# Side-chain changes in a minibinder against a bacterial VOC family protein

The target is a bacterial VOC family protein.

Target sequence: MHRSRLCAIVIDVNDLDEGARFWASALGTTVSSTEPPYAWLKGGAGDLMVGVQLVPEPKTAKSRVHLDFESDDIEAEVTRLEQLGARRQQFSDHWWVMEDPFDNEFCVVARDAAEMSGTAATWEA

Starting binder: NRRLRRYIRQALKYYLYQLKKMIRYARKILRAIKNGEPPSAYTIAQFYKSRKFFYWTLAIYLAYASRFRRSSRRSSRRSSRSSRRSRRSRRRR

Structure prediction before any mutation:
């Protein structure tokens, strides 16, 4: 008998400090530790740790796994993320596909405020 | 490419950081042995961790440095295209 669990999300980046700053700010947290080639974010995502890993290769293909964020105001949220360095890629009726500064895709999905987790971050206008 | 030069500088900083760490813990191990004492498990673990990260960050530096040399070689090759048969790059490494 043995045990295991999913413990972390690690995002590949080409600039460790820039990548850590972007994802910390996007998640409403700070960098908790830096031990190159890794940096870790304070608080993670629920039970998961979240970090970035420095890699030399550029992204050359669409991601086969990506992160989804929900928001009760997707235009306000994507504007916030653009100010942090993200880019809009494509809109569907219900979500924006975004890219981080290293071309990692992620989505911002519309969600009614009453249906969002109490752990959701709140951003002032 | 300004972004690539920044990546090279960052990778250089990080592999030097890990190299210095590895040397520091290697010196602590040697001091314990000279004093007839076993090195602590923490010191040994830190040495091997820093050695692993040194090789990892060095590999990243070398990958970026290789891309920079190709970028510089392509720029040089573009300016001397009419005579590319007769010339090797000025530096090969």
């Amino acid at each position: 008998m043995h045990r295991s669990r999913l413990c972390a999300i690690v995002i590949d980046v080409n600039d460790l400090d820039e990548g850590a700053r972007f994802w910390a700010s996007a998640l409403g947290t700070t960098v908790s530790s830096t031990e190159p080639p890794y940096a870790w974010l304070k608080g993670g995502a629920g039970d998961l740790m979240v970090g970035v890993q420095l890699v030399p290769e550029p992204k050359t293909a669409k991601s086969r796994v990506h992160l989804d964020f929900e928001s009760d105001d997707i235009e306000a949220e994507v504007t916030r993320l653009e100010q942090l360095g993200a880019r809009r890629q494509q809109f569907s009726d219900h979500w924006w596909v975004m890219e981080d500064p290293f071309d990692n895709e992620f989505c911002v999905v519309a969600r009614d405020a009453a249906e969002m987790s109490g752990t959701a971050a709140t951003w002032e206008a | 490419n300004r972004r690539l030069r920044r990546y090279i500088r960052q990778a250089l900083k990080y592999y030097l950081y890990q190299l210095k760490k590895m040397i520091r813990y290697a010196r602590k191990i040697l001091r314990a042995i000279k004093n007839g004492e076993p090195p602590s498990a923490y010191t040994i673990a830190q040495f091997y961790k820093s050695r692993k990260f040194f090789y990892w960050t060095l590999a990243i530096y070398l990958a970026y440095a290789s891309r920079f040399r190709r970028s510089s070689r392509r720029s040089s090759r573009r300016s001397s295209r009419s005579s590319r048969r007769s010339r090797r790059s000025r530096r090969r490494r």

All structures and outcomes here are computed predictions, and no binding has been measured.

## The acidic patch and the ends of the interface

The first mutant changes the binder's R to Q at position 6 and R to M at position 67. R6, in helix 1, forms salt bridges with the target's D15 and E18, while R67, in helix 2, hydrogen-bonds to the backbone of target P56. Computed binding goes down, and no reliable pose emerges. Either lost arginine could be responsible, and the starting binder remains the working design.

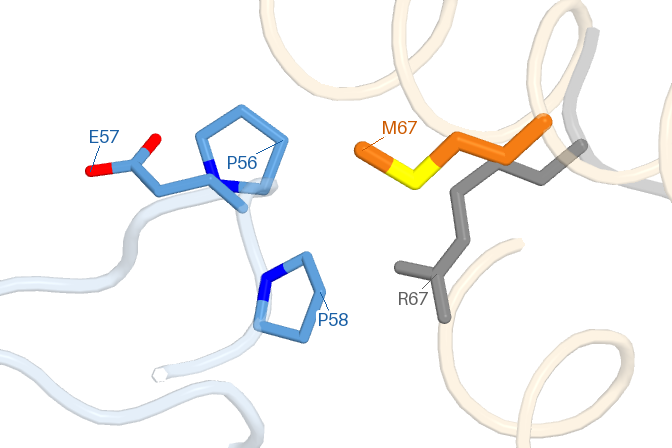
R to M at position 67 near target P56, E57 and P58, with the old side chain gray, the new one orange and target residues blue. Throughout, dashed lines are the polar contacts of just the one model drawn; the text counts only contacts that most of the models share.

Helix 1 next receives Y to Q at position 7 and Q to Y at position 18. Y7 rests against target N14 and D15, and Q18 hydrogen-bonds to target E35 and the P36 backbone. Computed binding goes down, again without a settled placement. A tyrosine may be too long to reproduce the bonds of Q18, though the pair cannot be separated. Both are dropped.

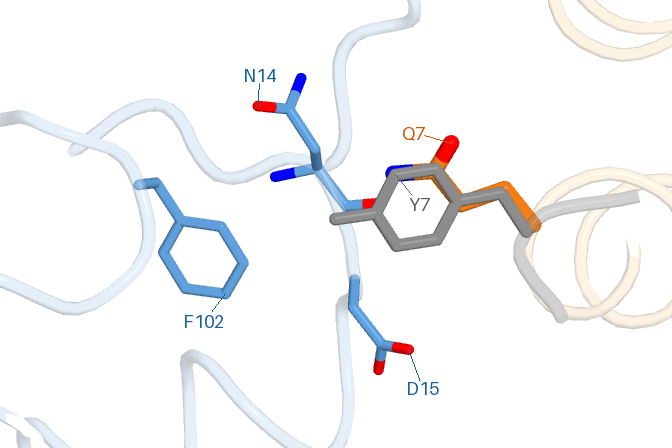
Y to Q at position 7, beside target N14, D15 and F102.

Another mutant combines Q to K at position 10 with K to Q at position 49. Q10 lies against target D15, hydrogen-bonding to it and to the L16 backbone, whereas K49 only grazes target E35. Computed binding goes up, and this becomes the working design. K10 forms salt bridges with D15 and D17, Q49 stays marginal, and the binder shifts so that its W56 reaches target Y38 and Q53. Charge pairing is a plausible explanation, although neither change is tried alone.

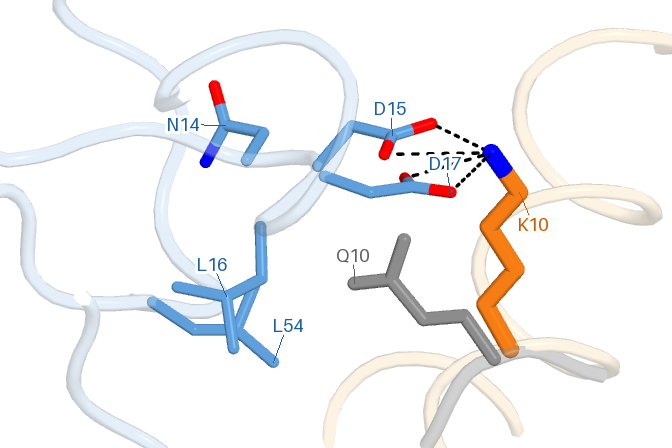
Q to K at position 10, among target N14, D15, L16, D17 and L54.

## The proline-rich surface

In helix 2, I60 packs against target L54 and P56. With I to V at position 60, computed binding goes up, and the valine is kept. It holds the same partners, while binder F53 gains contact with target P36 and binder W56 bonds to the L54 backbone. Removing a methylene group probably lets the helix sit closer.

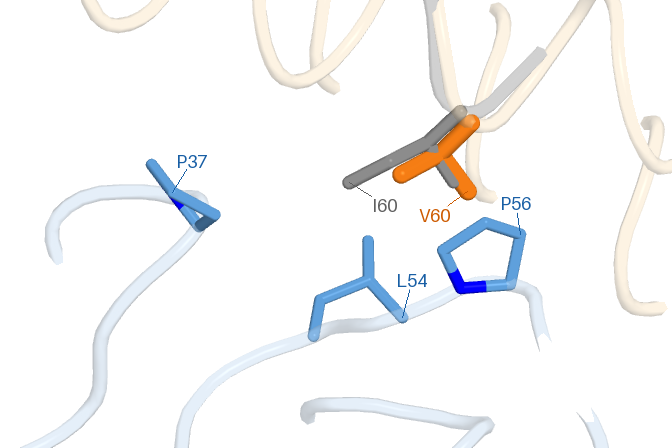
I to V at position 60, with target P37, L54 and P56.

The following mutant carries Y to A at position 14 and R to L at position 92. Y14 covers target L16, P36 and L54 and hydrogen-bonds to D17; R92, in the binder's tail, has no lasting partner. Computed binding goes down sharply, with no dependable pose, and both changes are discarded. The likelier cause is that alanine leaves this nonpolar patch uncovered.

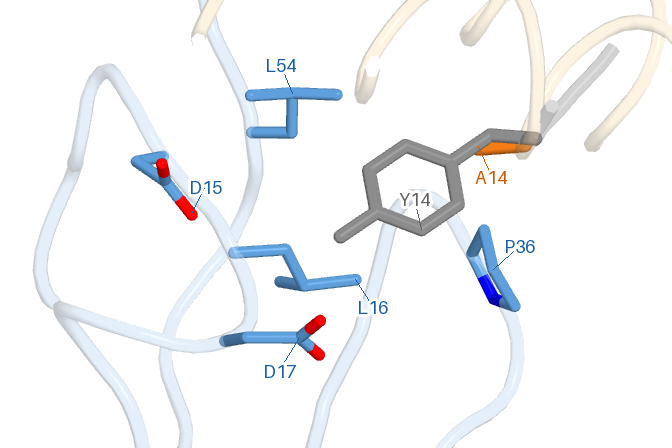
Y to A at position 14, overlaid on the earlier pose near target L16, D17, P36 and L54.

T to L at position 57 replaces a small side chain lying against target P36 and P37. Computed binding goes down steeply, and the binder cannot be placed with confidence. The rigid proline rings probably leave too little room for leucine, so threonine stays.

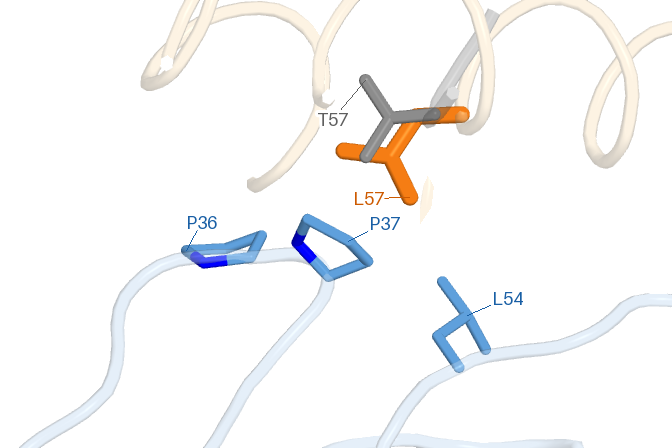
T to L at position 57, overlaid on the earlier pose beside target P36, P37 and L54.

R to V at position 3 is then paired with Y to N at position 17. R3 has no stable contact, but Y17 now hydrogen-bonds to target E35 as well as resting on P36. Computed binding goes down a long way, the pose is uncertain, and the mutant is set aside. Asparagine probably lacks the reach and ring surface to replace tyrosine, although the loss of R3 may also matter.

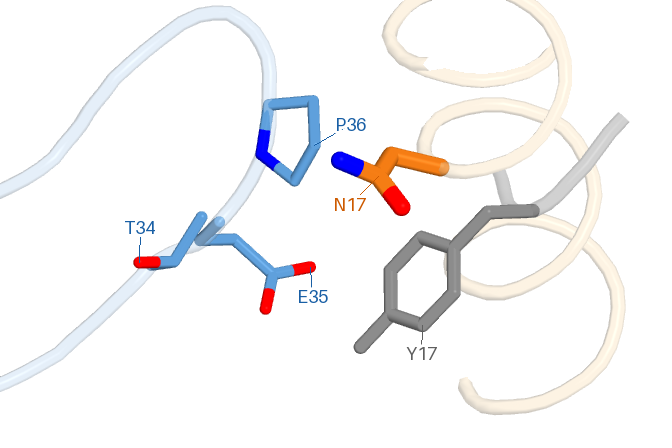
Y to N at position 17, overlaid on the earlier pose by target T34, E35 and P36.

The next mutant has R to Q at position 3 and Y to F at position 64. Unlike the unengaged R3, Y64 packs on target P56 and hydrogen-bonds to the backbone of N14 and V55. Computed binding goes down markedly, leaving no trustworthy pose, and neither change is kept. Phenylalanine lacks the bonding hydroxyl, but this pairing cannot establish that as the cause.

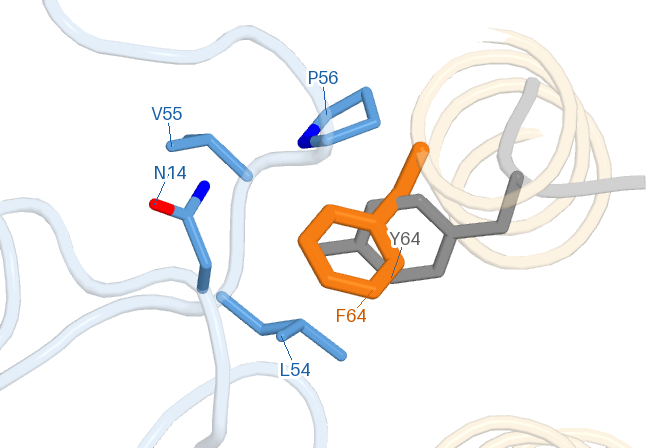
Y to F at position 64, overlaid on the earlier pose with target N14, L54, V55 and P56.

Helix 2 now takes W to Q at position 56 and R to Q at position 67. W56 touches target P37, Y38 and Q53 and bonds to the L54 backbone; R67 bonds to the target's P56 backbone. Computed binding goes up, and both enter the working design. Q56 stays on P37 and hydrogen-bonds to Y38, while Q67 just brushes P56. Binder K10 gains packing on D15, and Y14 loses its bond to D17. A slimmer polar residue may suit the site beside Y38, but the credit belongs to the pair.

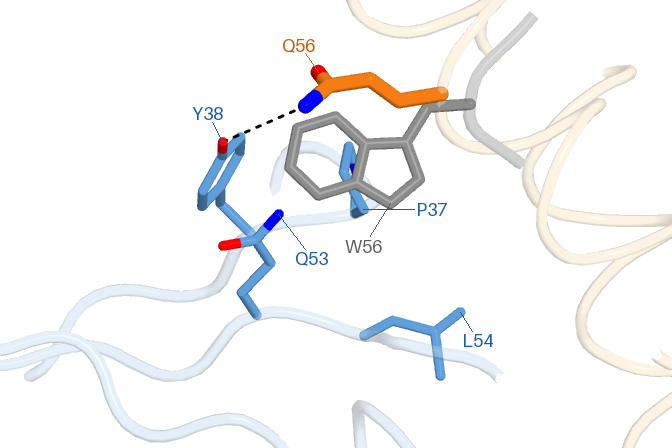
W to Q at position 56, facing target P37, Y38, Q53 and L54.

Q to Y at position 18 returns alongside Y to P at position 64. Q18 bonds to target E35 and the P36 backbone, and Y64 bridges target N14, V55 and P56. Computed binding goes down heavily, no convincing complex forms, and the mutant is rejected. Proline removes the aromatic ring and tends to break helices, so it could explain the result even without the tyrosine at 18.

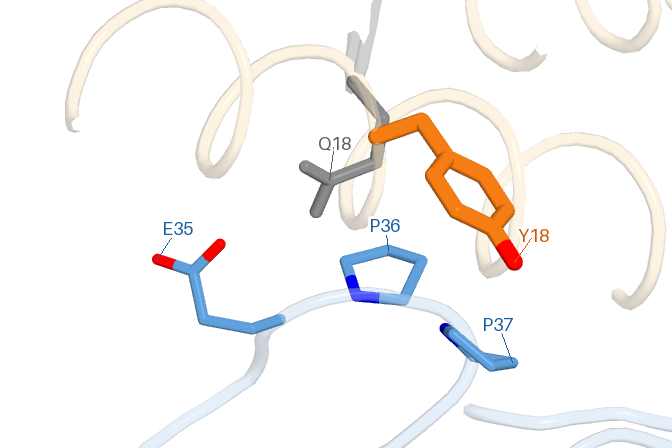
Q to Y at position 18, overlaid on the earlier pose near target E35, P36 and P37.

## Around target N14 and P56

One mutant joins Y to A at position 7 with K to R at position 10. Y7 leans on target N14 and D15, and K10 pairs with both D15 and D17. Computed binding goes down. A7 makes no steady contact and R10 bridges only to D15, losses that seem to outweigh new packing of binder Y17 on target E35. The working design stands.

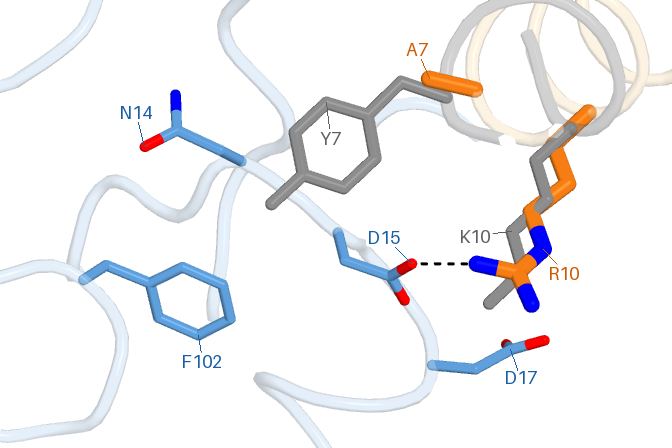
Y to A at position 7 and K to R at position 10, with target N14, D15, D17 and F102.

Y to F at position 7 comes with K to M at position 21, altering the ring on target N14 and D15 and the lysine paired with target E35. Computed binding goes down, so both are dropped. F7 keeps the tyrosine's partners, but M21 finds none, and K10 no longer packs on D15. The missing salt bridge to E35 is the more evident suspect.

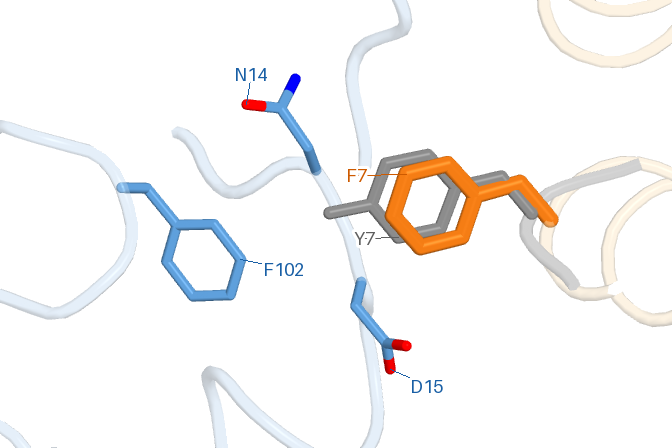
Y to F at position 7, next to target N14, D15 and F102.

A63 sits against target P56. After A to W at position 63, computed binding goes down substantially. The tryptophan reaches P56, E57 and P58, but the binder moves, and Y64 loses its bond to the V55 backbone even as Y14 regains its bond to D17. The large ring apparently displaces the helix despite touching more of the target, and alanine is retained.

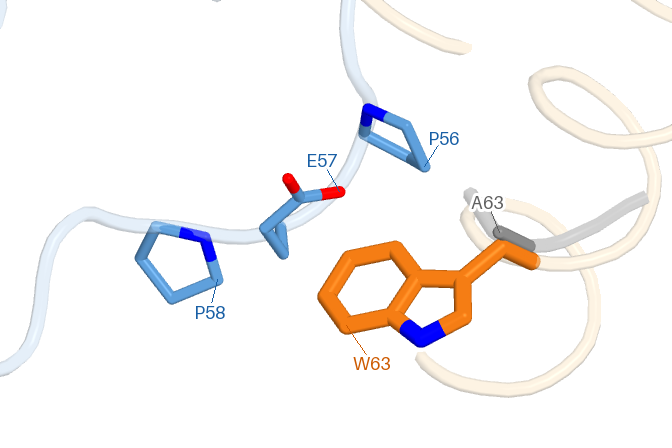
A to W at position 63, against target P56, E57 and P58.

Y to V at position 64 alone replaces the residue that lies on target P56 and bonds to the N14 and V55 backbone. Computed binding goes down strongly, with no secure pose, and the change is discarded. Valine is probably too short to cover P56 from here, and it is less suited to a helix.

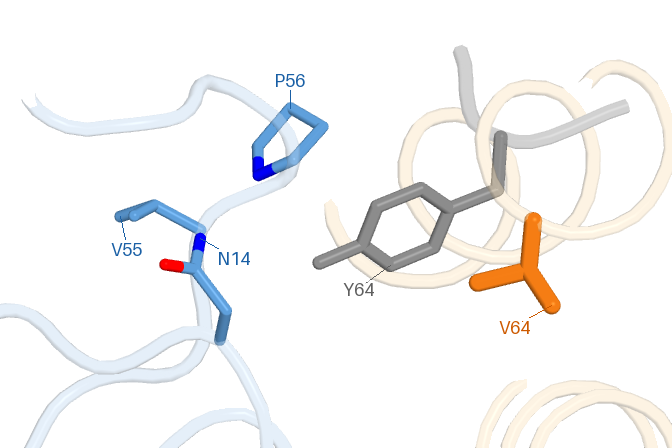
Y to V at position 64, overlaid on the earlier pose near target N14, V55 and P56.

Y to R at position 7 now accompanies Y to F at position 64. The first tyrosine touches target N14 and D15, and the second target N14, V55 and P56. Computed binding goes up, making this the working design. R7 packs on N14, and F64 keeps P56 without the backbone bonds, which are evidently dispensable here. Arginine may benefit from the acidic surroundings, though it forms no salt bridge. The contacts do not explain why F64 fares so differently when paired with Q3.

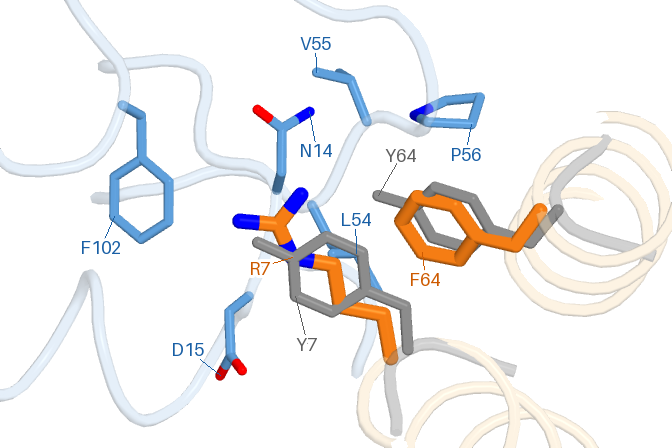
Y to R at position 7 and Y to F at position 64, around target N14, D15, V55 and P56.

The next changes are R to W at position 6 and F to Y at position 64. R6 by now scarcely reaches target D15, and F64 rests on target P56. Computed binding goes down greatly, and the mutant is abandoned. W6 has no steady partner, while Y64 recovers its backbone bonds to N14 and V55. Losing a positive charge near the acidic patch may be costly, or tyrosine may suit this background poorly.

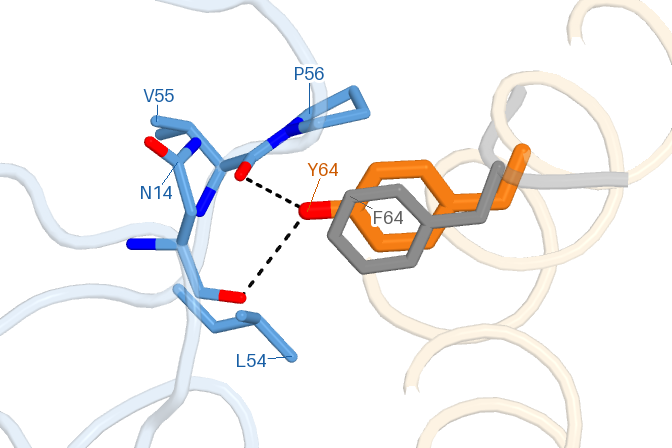
F to Y at position 64, with target N14, L54, V55 and P56.

## The periphery and the central contacts

T to L at position 43 alters a helix 2 residue with no regular target contact. Computed binding stays about level. Leucine is equally out of reach, which probably explains the indifference, and threonine remains.

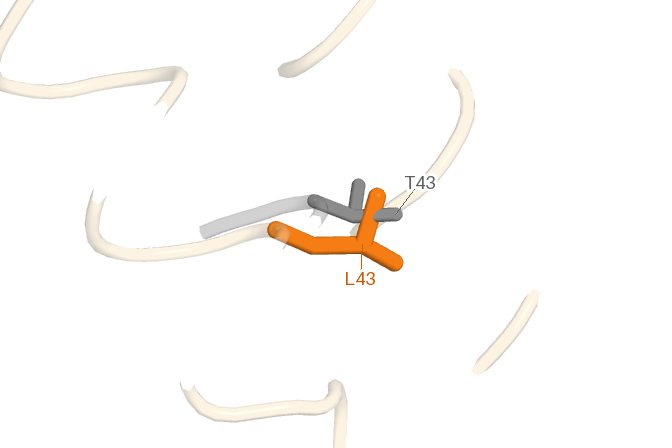
T to L at position 43, with no target residue close enough to draw.

R to Y at position 7 is combined with T to L at position 57, replacing the arginine on target N14 and the threonine on target P36 and P37. Computed binding goes down severely, no pose is well defined, and neither change is adopted. Since L57 does similar damage alone, crowding at the prolines is the likely main cause.

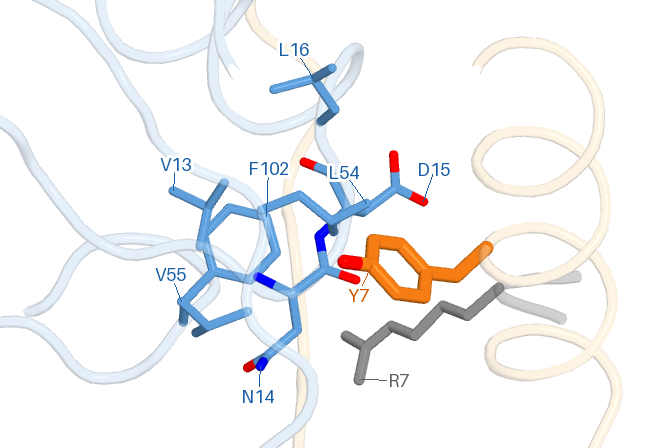
R to Y at position 7, overlaid on the earlier pose near target N14, D15 and F102.

K to R at position 10 is paired with Q to S at position 67. K10 bridges target D15 and D17, and Q67 now bonds to the target's P56 backbone. Computed binding goes down, and the working design is unchanged. S67 loses contact, while R10 keeps D15, misses D17 and approaches the like-charged target R21. The pose shifts, letting binder R6 pair with E18 and Y14 bond to D17, apparently without making up for these costs.

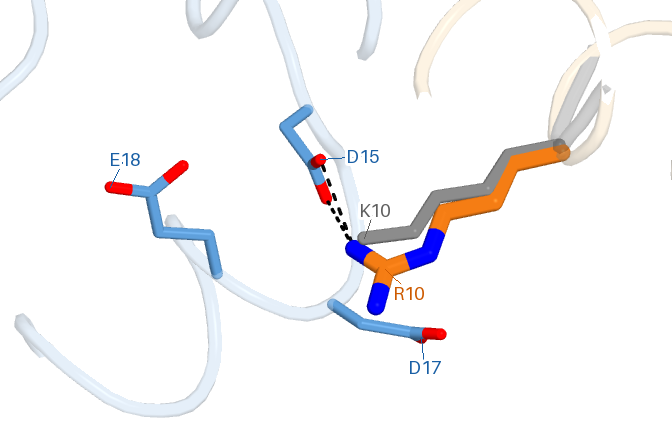
K to R at position 10, beside target D15, D17 and E18.

## What the target asks of a binder

The best design carries R7, K10, Q49, Q56, V60, F64 and Q67. Its computed binding is far above that of the starting binder, and its interface is predicted with confidence.

Final binder: NRRLRRRIRKALKYYLYQLKKMIRYARKILRAIKNGEPPSAYTIAQFYQSRKFFYQTLAVYLAFASQFRRSSRRSSRRSSRSSRRSRRSRRRR

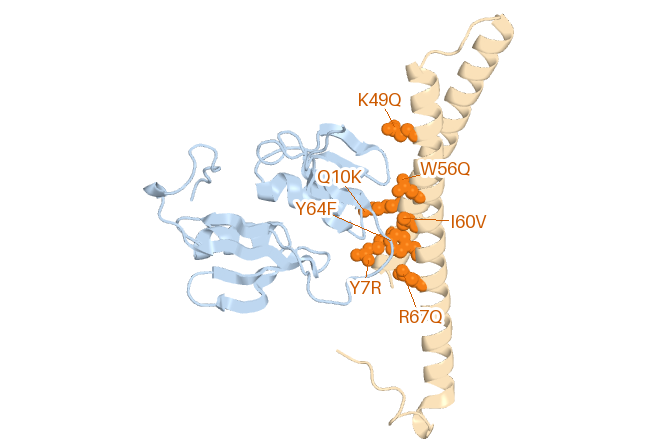
The final complex, with the target pale blue, the binder pale orange and side chains that differ from the start as orange spheres.

On helix 1, the predictions favor positive charge toward the target's acidic loop, with lysine at 10 spanning D15 and D17 and arginine at 7 against N14. They also favor tyrosine at 14 over the nonpolar L16, P36 and L54, and the binder's Y17, Q18 and K21 as polar partners for target E35. Most of these preferences rest on paired changes.

On helix 2, they favor compact side chains against the target's prolines: threonine at 57, valine at 60 and alanine at 63, each supported by a single change. Around these, binder F53, never varied, covers target E35, P37 and Y38, and glutamines at 56 and 67 bond to Y38 and the P56 backbone. Position 64 appears to need an aromatic ring on P56, with the choice of phenylalanine or tyrosine depending on the other changes.

The predictions argue against added bulk at 57 or 63, valine or proline at 64, and stripping the side chains that face the nonpolar patch or E35. Arginine at 10, tyrosine at 18 and replacements of R3 or R6 occur only in mutants whose computed binding goes down, so they too call for caution.